Antibody variants against a Methanosarcinales 4Fe-4S dicluster protein

The target was a 4Fe-4S dicluster domain-containing protein from the archaeal order Methanosarcinales. The site spanned two helices, the neighbouring strands and loops, and the C-terminal tail. Every structure and binding outcome described here was computed, and none was measured.

Target sequence: MKMIVRISSAAHDPVLAKVILSTGVAINVDRADLDATSGEIVLEVPADSCARVANAFEREGASVAVLEHPIIRDNDECVHCGACIGICPVNVFTYEPDWSVAMDESKCIQCGTCITACPHDALTIEIEPE

Starting antibody Fv: VH: QVQLVQSGAEVKKPGASVKVSCKASGYTFTDFHMHWVRQAPGQGLEWMGRIDIWLNNTKYAPRLQDRVTMTRDTSTSTVYMELSSLRSEDTAVYYCARWEGTSLDYWGQGTTVTVSS VL: DVVMTQSPLSLPVTLGQPASISCKSSQSLQDGDGKNYLNWFQQRPGQSPRRLIYEVSNRASGVPDRFSGSGSGTDFTLKISRVEAEDVGVYYCMQNDYLPPTFGQGTRLEIK

Binder residues carry H: or L: for the heavy or light chain, and target residues have no prefix. Numbering is sequential along each chain. Each mutant was compared with the parent, the best design up to that point. The first parent, the starting Fv, could not be placed reliably on the target.

H:p.His33Asn, in CDR-H1, was predicted to be damaging. It exchanged an imidazole ring for a smaller amide, but neither version had a dependable pose, so no contact could explain the decline.

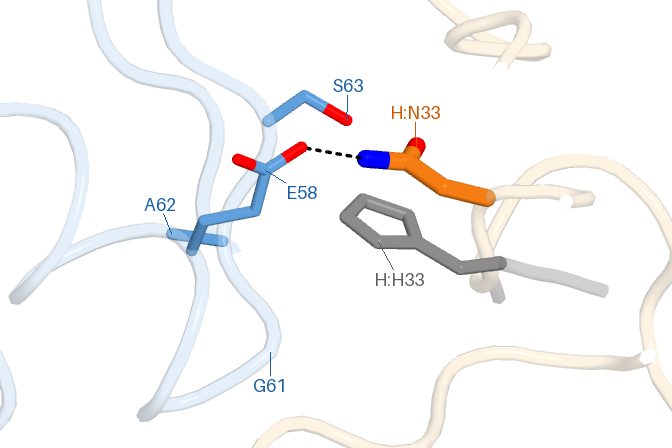
H:p.His33Asn with the old side chain in gray, the new one in orange, and target Glu58, Gly61, Ala62 and Ser63 in blue. Here and below, any dashes link polar atoms that lie close in one sampled model; the text counts only contacts that most of the models share.

With H:p.Asp52Tyr/L:p.Tyr37Phe, computed binding went down. CDR-H2 traded a small acid for a bulky ring, and CDR-L1 lost a hydroxyl. The pose remained uncertain, leaving the cause unknown.

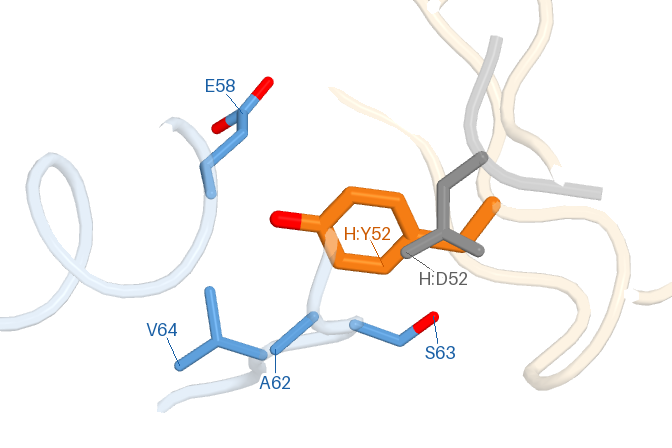
H:p.Asp52Tyr with target Glu58, Ala62, Ser63 and Val64.

H:p.Gly101Arg/L:p.Asn96Asp made the modelled interaction far stronger, and this mutant became the parent. A credible pose emerged in which H:Arg101 of CDR-H3 formed a salt bridge with Asp13, while L:Asp96 of CDR-L3 rested against Arg59. Each new charge met an opposite one on the target, a plausible source of the gain, though neither change was tested alone.

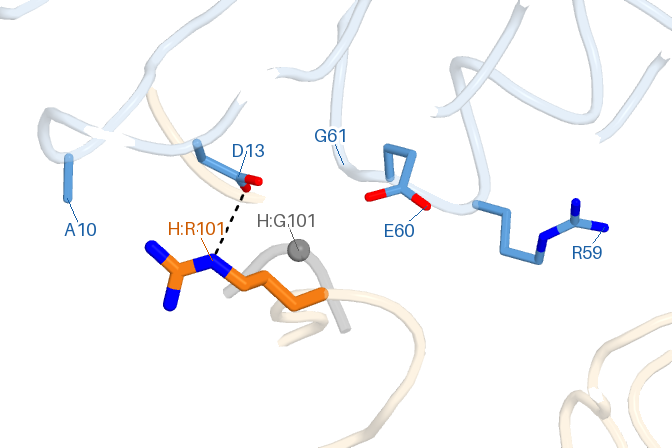
H:p.Gly101Arg with target Ala10, Asp13, Arg59, Glu60 and Gly61.

H:p.Trp99Leu/L:p.Asp31His was predicted to be severely deleterious. In the parent, H:Trp99 of CDR-H3 lay against Arg59 and hydrogen-bonded to its backbone, while L:Asp31 of CDR-L1 touched Ser22 and formed a salt bridge with Arg59. The mutant had no reliable pose. A leucine side chain cannot hydrogen-bond and histidine lacks the negative charge, so the hold on Arg59 may have failed from both chains at once.

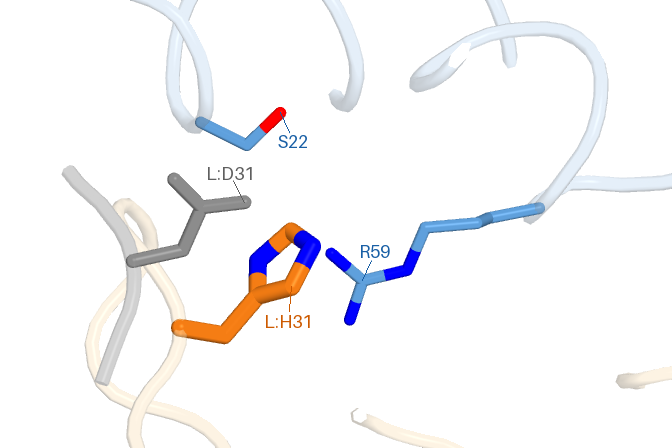
L:p.Asp31His with target Ser22 and Arg59.

The modelled interaction got weaker with H:p.Trp54Leu. This CDR-H2 tryptophan had covered the strand residues Arg6 and Ser63, whereas leucine reached only Arg6. The broad indole apparently spanned this surface better than a short, branched side chain.

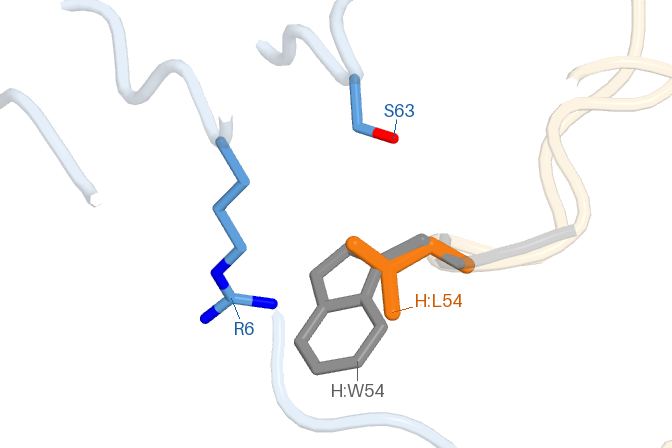
H:p.Trp54Leu with target Arg6 and Ser63.

For H:p.Trp54Leu/H:p.Asn57Lys, computed binding went down sharply. H:Asn57, also in CDR-H2, had only grazed Val64, yet the mutant could no longer be positioned with confidence. Since the leucine alone had cost less, the lysine probably added to the harm, although so light a contact did not explain why.

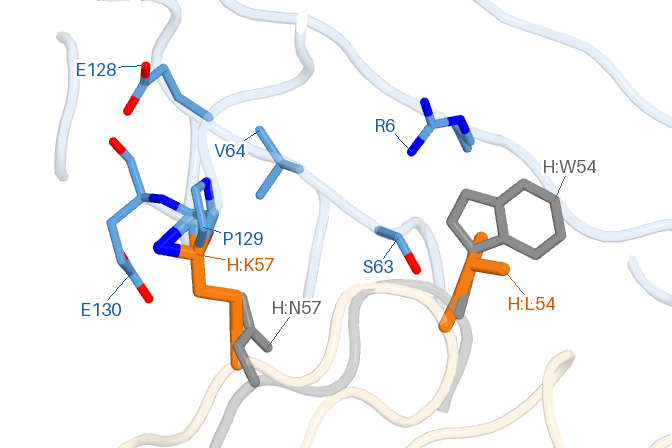
H:p.Trp54Leu/H:p.Asn57Lys with target Arg6, Ser63, Val64, Glu128, Pro129 and Glu130.

H:p.Asp52Ser/L:p.Asp97Tyr was predicted to be damaging. H:Ser52 kept the hydrogen bond to Ser63 but no longer packed against it. In CDR-L3, L:Tyr97 replaced a salt bridge to Arg59 with packing and a hydrogen bond from its own backbone. L:Asp31 also lost its bridge to Arg59, and a new one between L:Lys35 and Glu60 was evidently too little compensation.

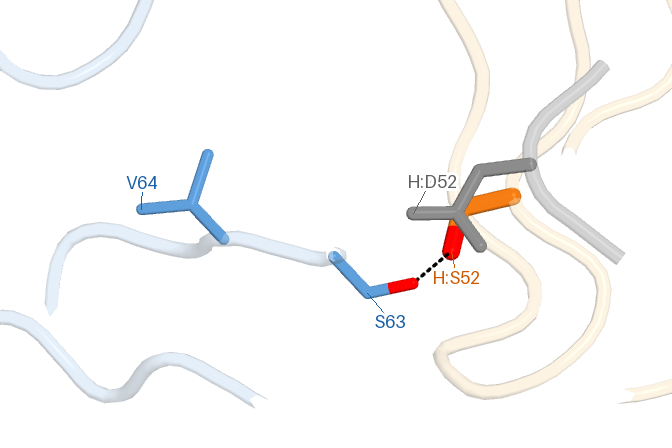
H:p.Asp52Ser with target Ser63 and Val64.

H:p.Arg101Lys/H:p.Thr102Ala/L:p.Tyr37Leu weakened the modelled interaction. H:Lys101 touched Asp13 without forming the salt bridge, suggesting that arginine's forked guanidinium mattered beyond its charge. H:Ala102 preserved the main-chain hydrogen bond with Arg59 but lost threonine's packing, while L:Leu37 still contacted that arginine. The bridge from L:Asp97 to Arg59 also disappeared, so the loss could not be assigned to one change.

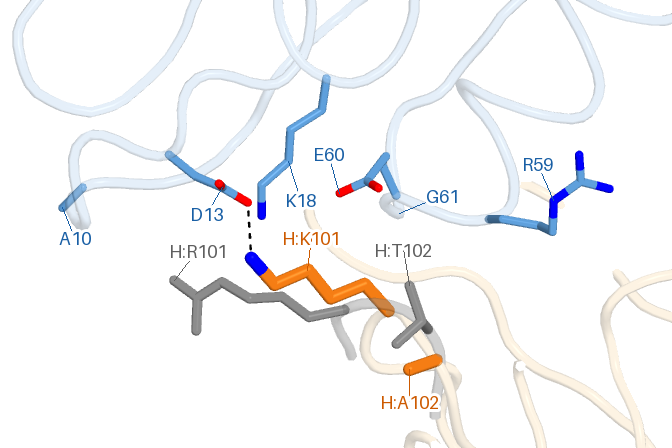
H:p.Arg101Lys/H:p.Thr102Ala with target Ala10, Asp13, Lys18, Arg59, Glu60 and Gly61.

Computed binding fell with H:p.Arg50Tyr/L:p.Lys35Asp. In CDR-H2, the salt bridge from H:Arg50 to Glu58 became a hydrogen bond from an uncharged tyrosine. In CDR-L1, aspartate removed a positive charge close to Lys18 but made only marginal contact there. Losing the ion pair at Glu58 may have outweighed the relief from repulsion.

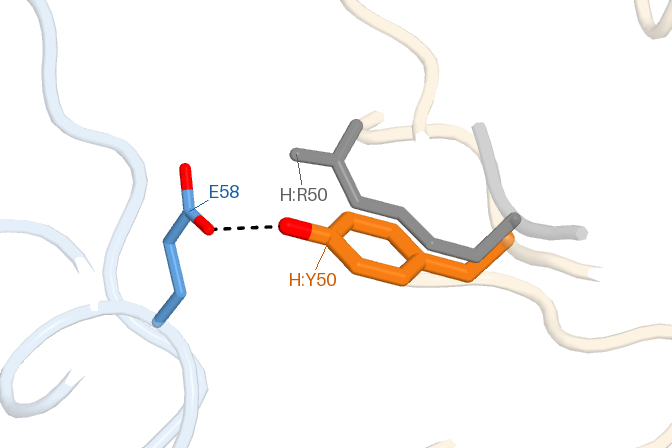
H:p.Arg50Tyr with target Glu58.

L:p.Tyr37Trp was predicted to be neutral, and the parent was retained. Both aromatic side chains lay against Arg59, and the larger ring seemed to offer nothing extra.

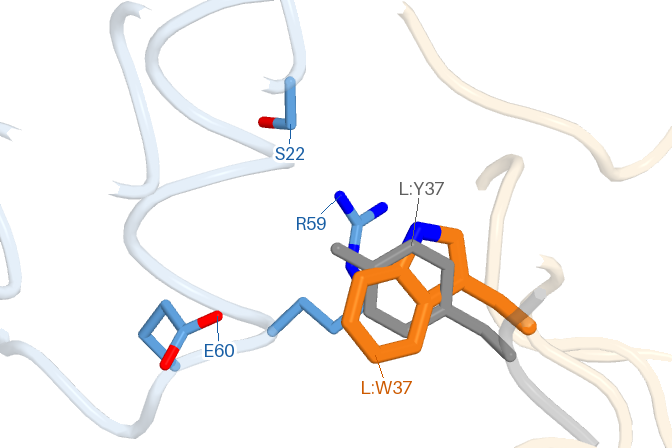
L:p.Tyr37Trp with target Ser22, Arg59 and Glu60.

The mutant H:p.Trp99Leu/H:p.Arg101Thr/L:p.Asp33Gly was predicted to be deleterious. Neither new CDR-H3 residue kept a stable target contact, which removed their links to Arg59 and Asp13, and neighbouring H:Thr102 let go of Arg59 too. In CDR-L1, L:Asp33 had touched Leu21 and Ser22 and shared a main-chain hydrogen bond with Leu21, whereas glycine merely brushed Ser22. The smaller side chains probably lacked the reach of those they replaced.

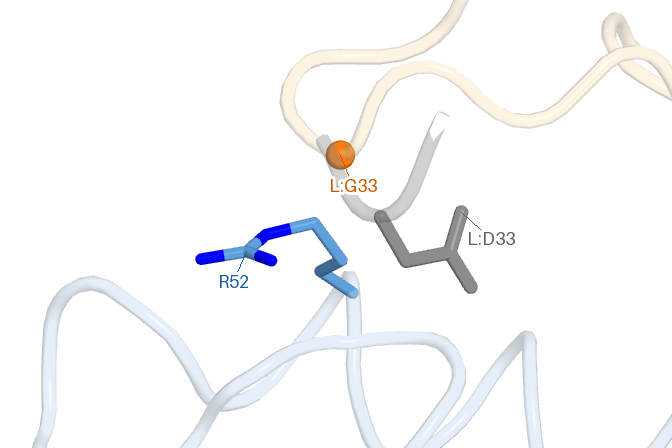
L:p.Asp33Gly, with the old binder superimposed on the new pose and target Arg52 drawn.

With H:p.Asp31Gln/H:p.Arg50Gln, the modelled interaction got weaker. In CDR-H1, H:Gln31 stayed against Ser8 but lost the hydrogen bond to it and the salt bridge to Arg6. H:Gln50 scarcely reached Glu58. Both changes replaced a paired charge with a neutral amide, and the result agreed with the earlier decline when H:Arg50 was removed.

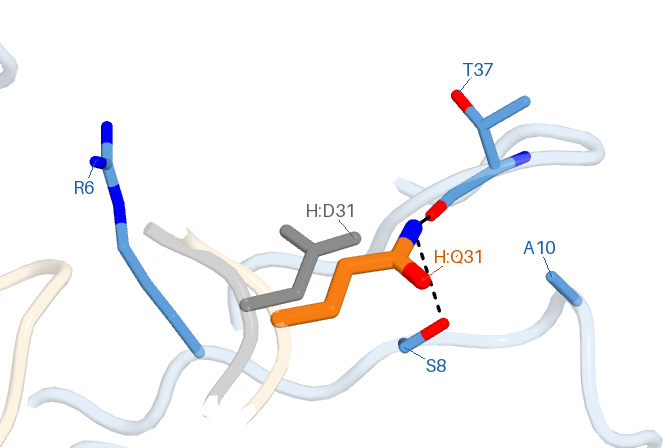
H:p.Asp31Gln with target Arg6, Ser8, Ala10 and Thr37.

H:p.Leu55Phe was predicted to be advantageous and was carried forward. Leucine at this CDR-H2 position had contacted Ser63 and Val64. Phenylalanine kept those contacts and extended to Ile4, Arg6, Ala65 and Ile127, apparently filling a largely hydrophobic patch more completely. H:Asp52 and H:Asn57 also gained hydrogen bonds to the Val64 backbone, while L:Asp33 lost its bond to Leu21.

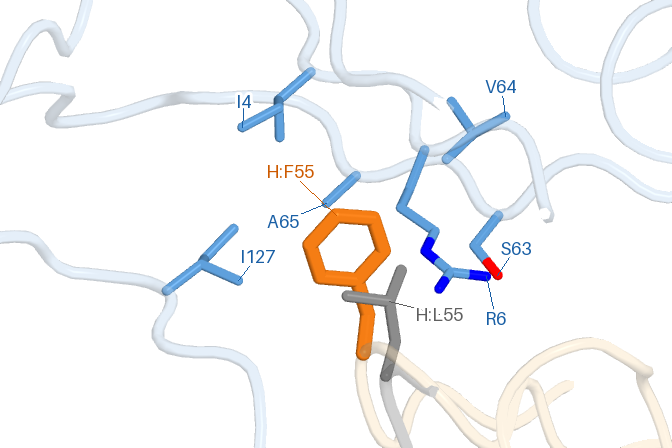
H:p.Leu55Phe with target Ile4, Arg6, Ser63, Val64, Ala65 and Ile127.

With H:p.Trp99Tyr/L:p.Asp96Asn/L:p.Asp97Phe, computed binding went up, giving a new parent. H:Tyr99 kept the packing on Arg59 and the hydrogen bond to its backbone. It lost a bond that tryptophan had made to the Glu58 backbone, but added contact with Gly61. L:Asn96 restored the starting residue and, like the aspartate in the parent, hardly touched Arg59. L:Phe97 exchanged a salt bridge to Arg59 for packing and a hydrogen bond from its own backbone.

Elsewhere, L:Asp31 lost its bridge to Arg59, L:Lys35 paired with Glu60, and framework H:Thr74 hydrogen-bonded to Glu130. Salt bridges to Arg59 thus appeared dispensable in this setting. Tyrosine at L:97 had made similar contacts in a mutant that fared worse, so the ring there could not be credited alone.

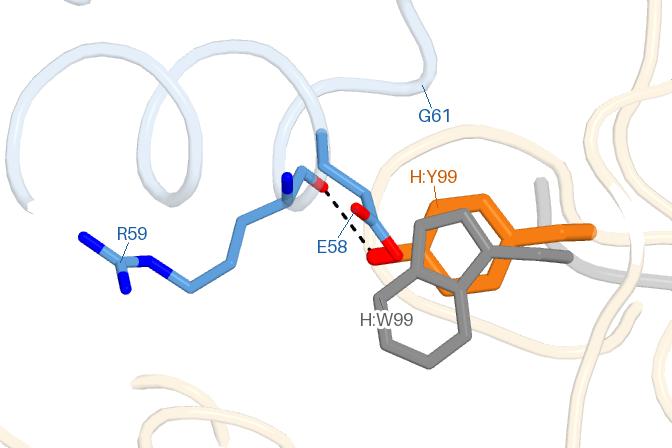
H:p.Trp99Tyr with target Glu58, Arg59 and Gly61.

H:p.Phe55Tyr/L:p.Gly32Asn/L:p.Lys35Asp was predicted to be tolerated, without clear gain, and was not kept. H:Tyr55 covered the same patch plus Pro129. In CDR-L1, L:Asn32 retained the main-chain bond with Ser22, packed against it and hydrogen-bonded to the Thr23 backbone. L:Asp35 formed a salt bridge with Lys18, as did L:Asp31 and L:Asp33. However, the bridge to Glu60 and a hydrogen bond from H:Lys59 to Asn55 were lost, and the gains and losses may have cancelled.

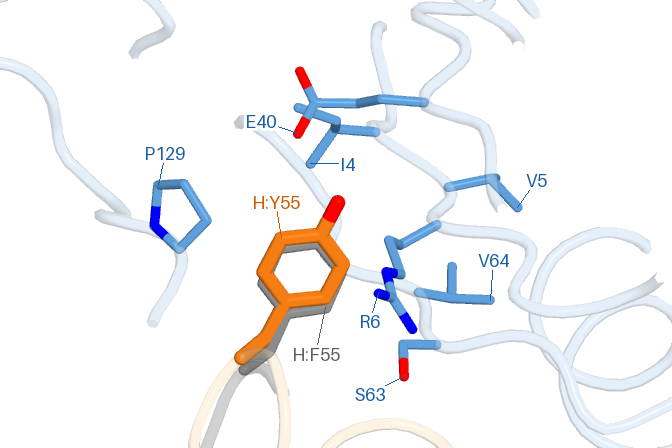
H:p.Phe55Tyr with target Ile4, Val5, Arg6, Glu40, Ser63, Val64 and Pro129.

The best design of the series differed from the start by H:p.Leu55Phe/H:p.Trp99Tyr/H:p.Gly101Arg/L:p.Asp97Phe. Its predicted binding was far better than that of the starting Fv, and its interface was modelled with moderate confidence.

Its sequence: VH: QVQLVQSGAEVKKPGASVKVSCKASGYTFTDFHMHWVRQAPGQGLEWMGRIDIWFNNTKYAPRLQDRVTMTRDTSTSTVYMELSSLRSEDTAVYYCARYERTSLDYWGQGTTVTVSS VL: DVVMTQSPLSLPVTLGQPASISCKSSQSLQDGDGKNYLNWFQQRPGQSPRRLIYEVSNRASGVPDRFSGSGSGTDFTLKISRVEAEDVGVYYCMQNFYLPPTFGQGTRLEIK

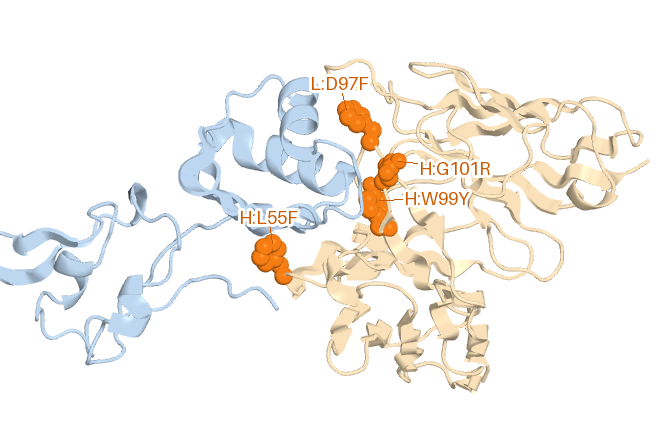
The whole final complex, with the target in pale blue, the binder in pale orange and side chains that differ from the start as orange spheres.

Overall, the predictions favored large aromatic side chains against the target's strands: tryptophan at H:54 over Arg6 and Ser63, and phenylalanine at H:55 on the patch around Ile4, Val64 and Ile127. Both preferences rested on single changes, and tyrosine at H:55 was tolerated in combination. Around Arg59, they favored packing from aromatics at H:99, L:37 and L:97, together with hydrogen bonds to its backbone from H:99 and H:102. They also favored complementary charges, with arginine at H:101 for Asp13, arginine at H:50 for Glu58 and aspartate at H:31 for Arg6, although that evidence came from combined changes.

The predictions argued against leucine at H:54, especially with lysine at H:57. Less directly, they disfavored leucine at H:99, neutralizing the paired heavy-chain charges, substituting lysine for H:Arg101 and replacing H:Asp52 beside Ser63. Extra salt bridges to Lys18 brought no net computed benefit in the mutant that made them.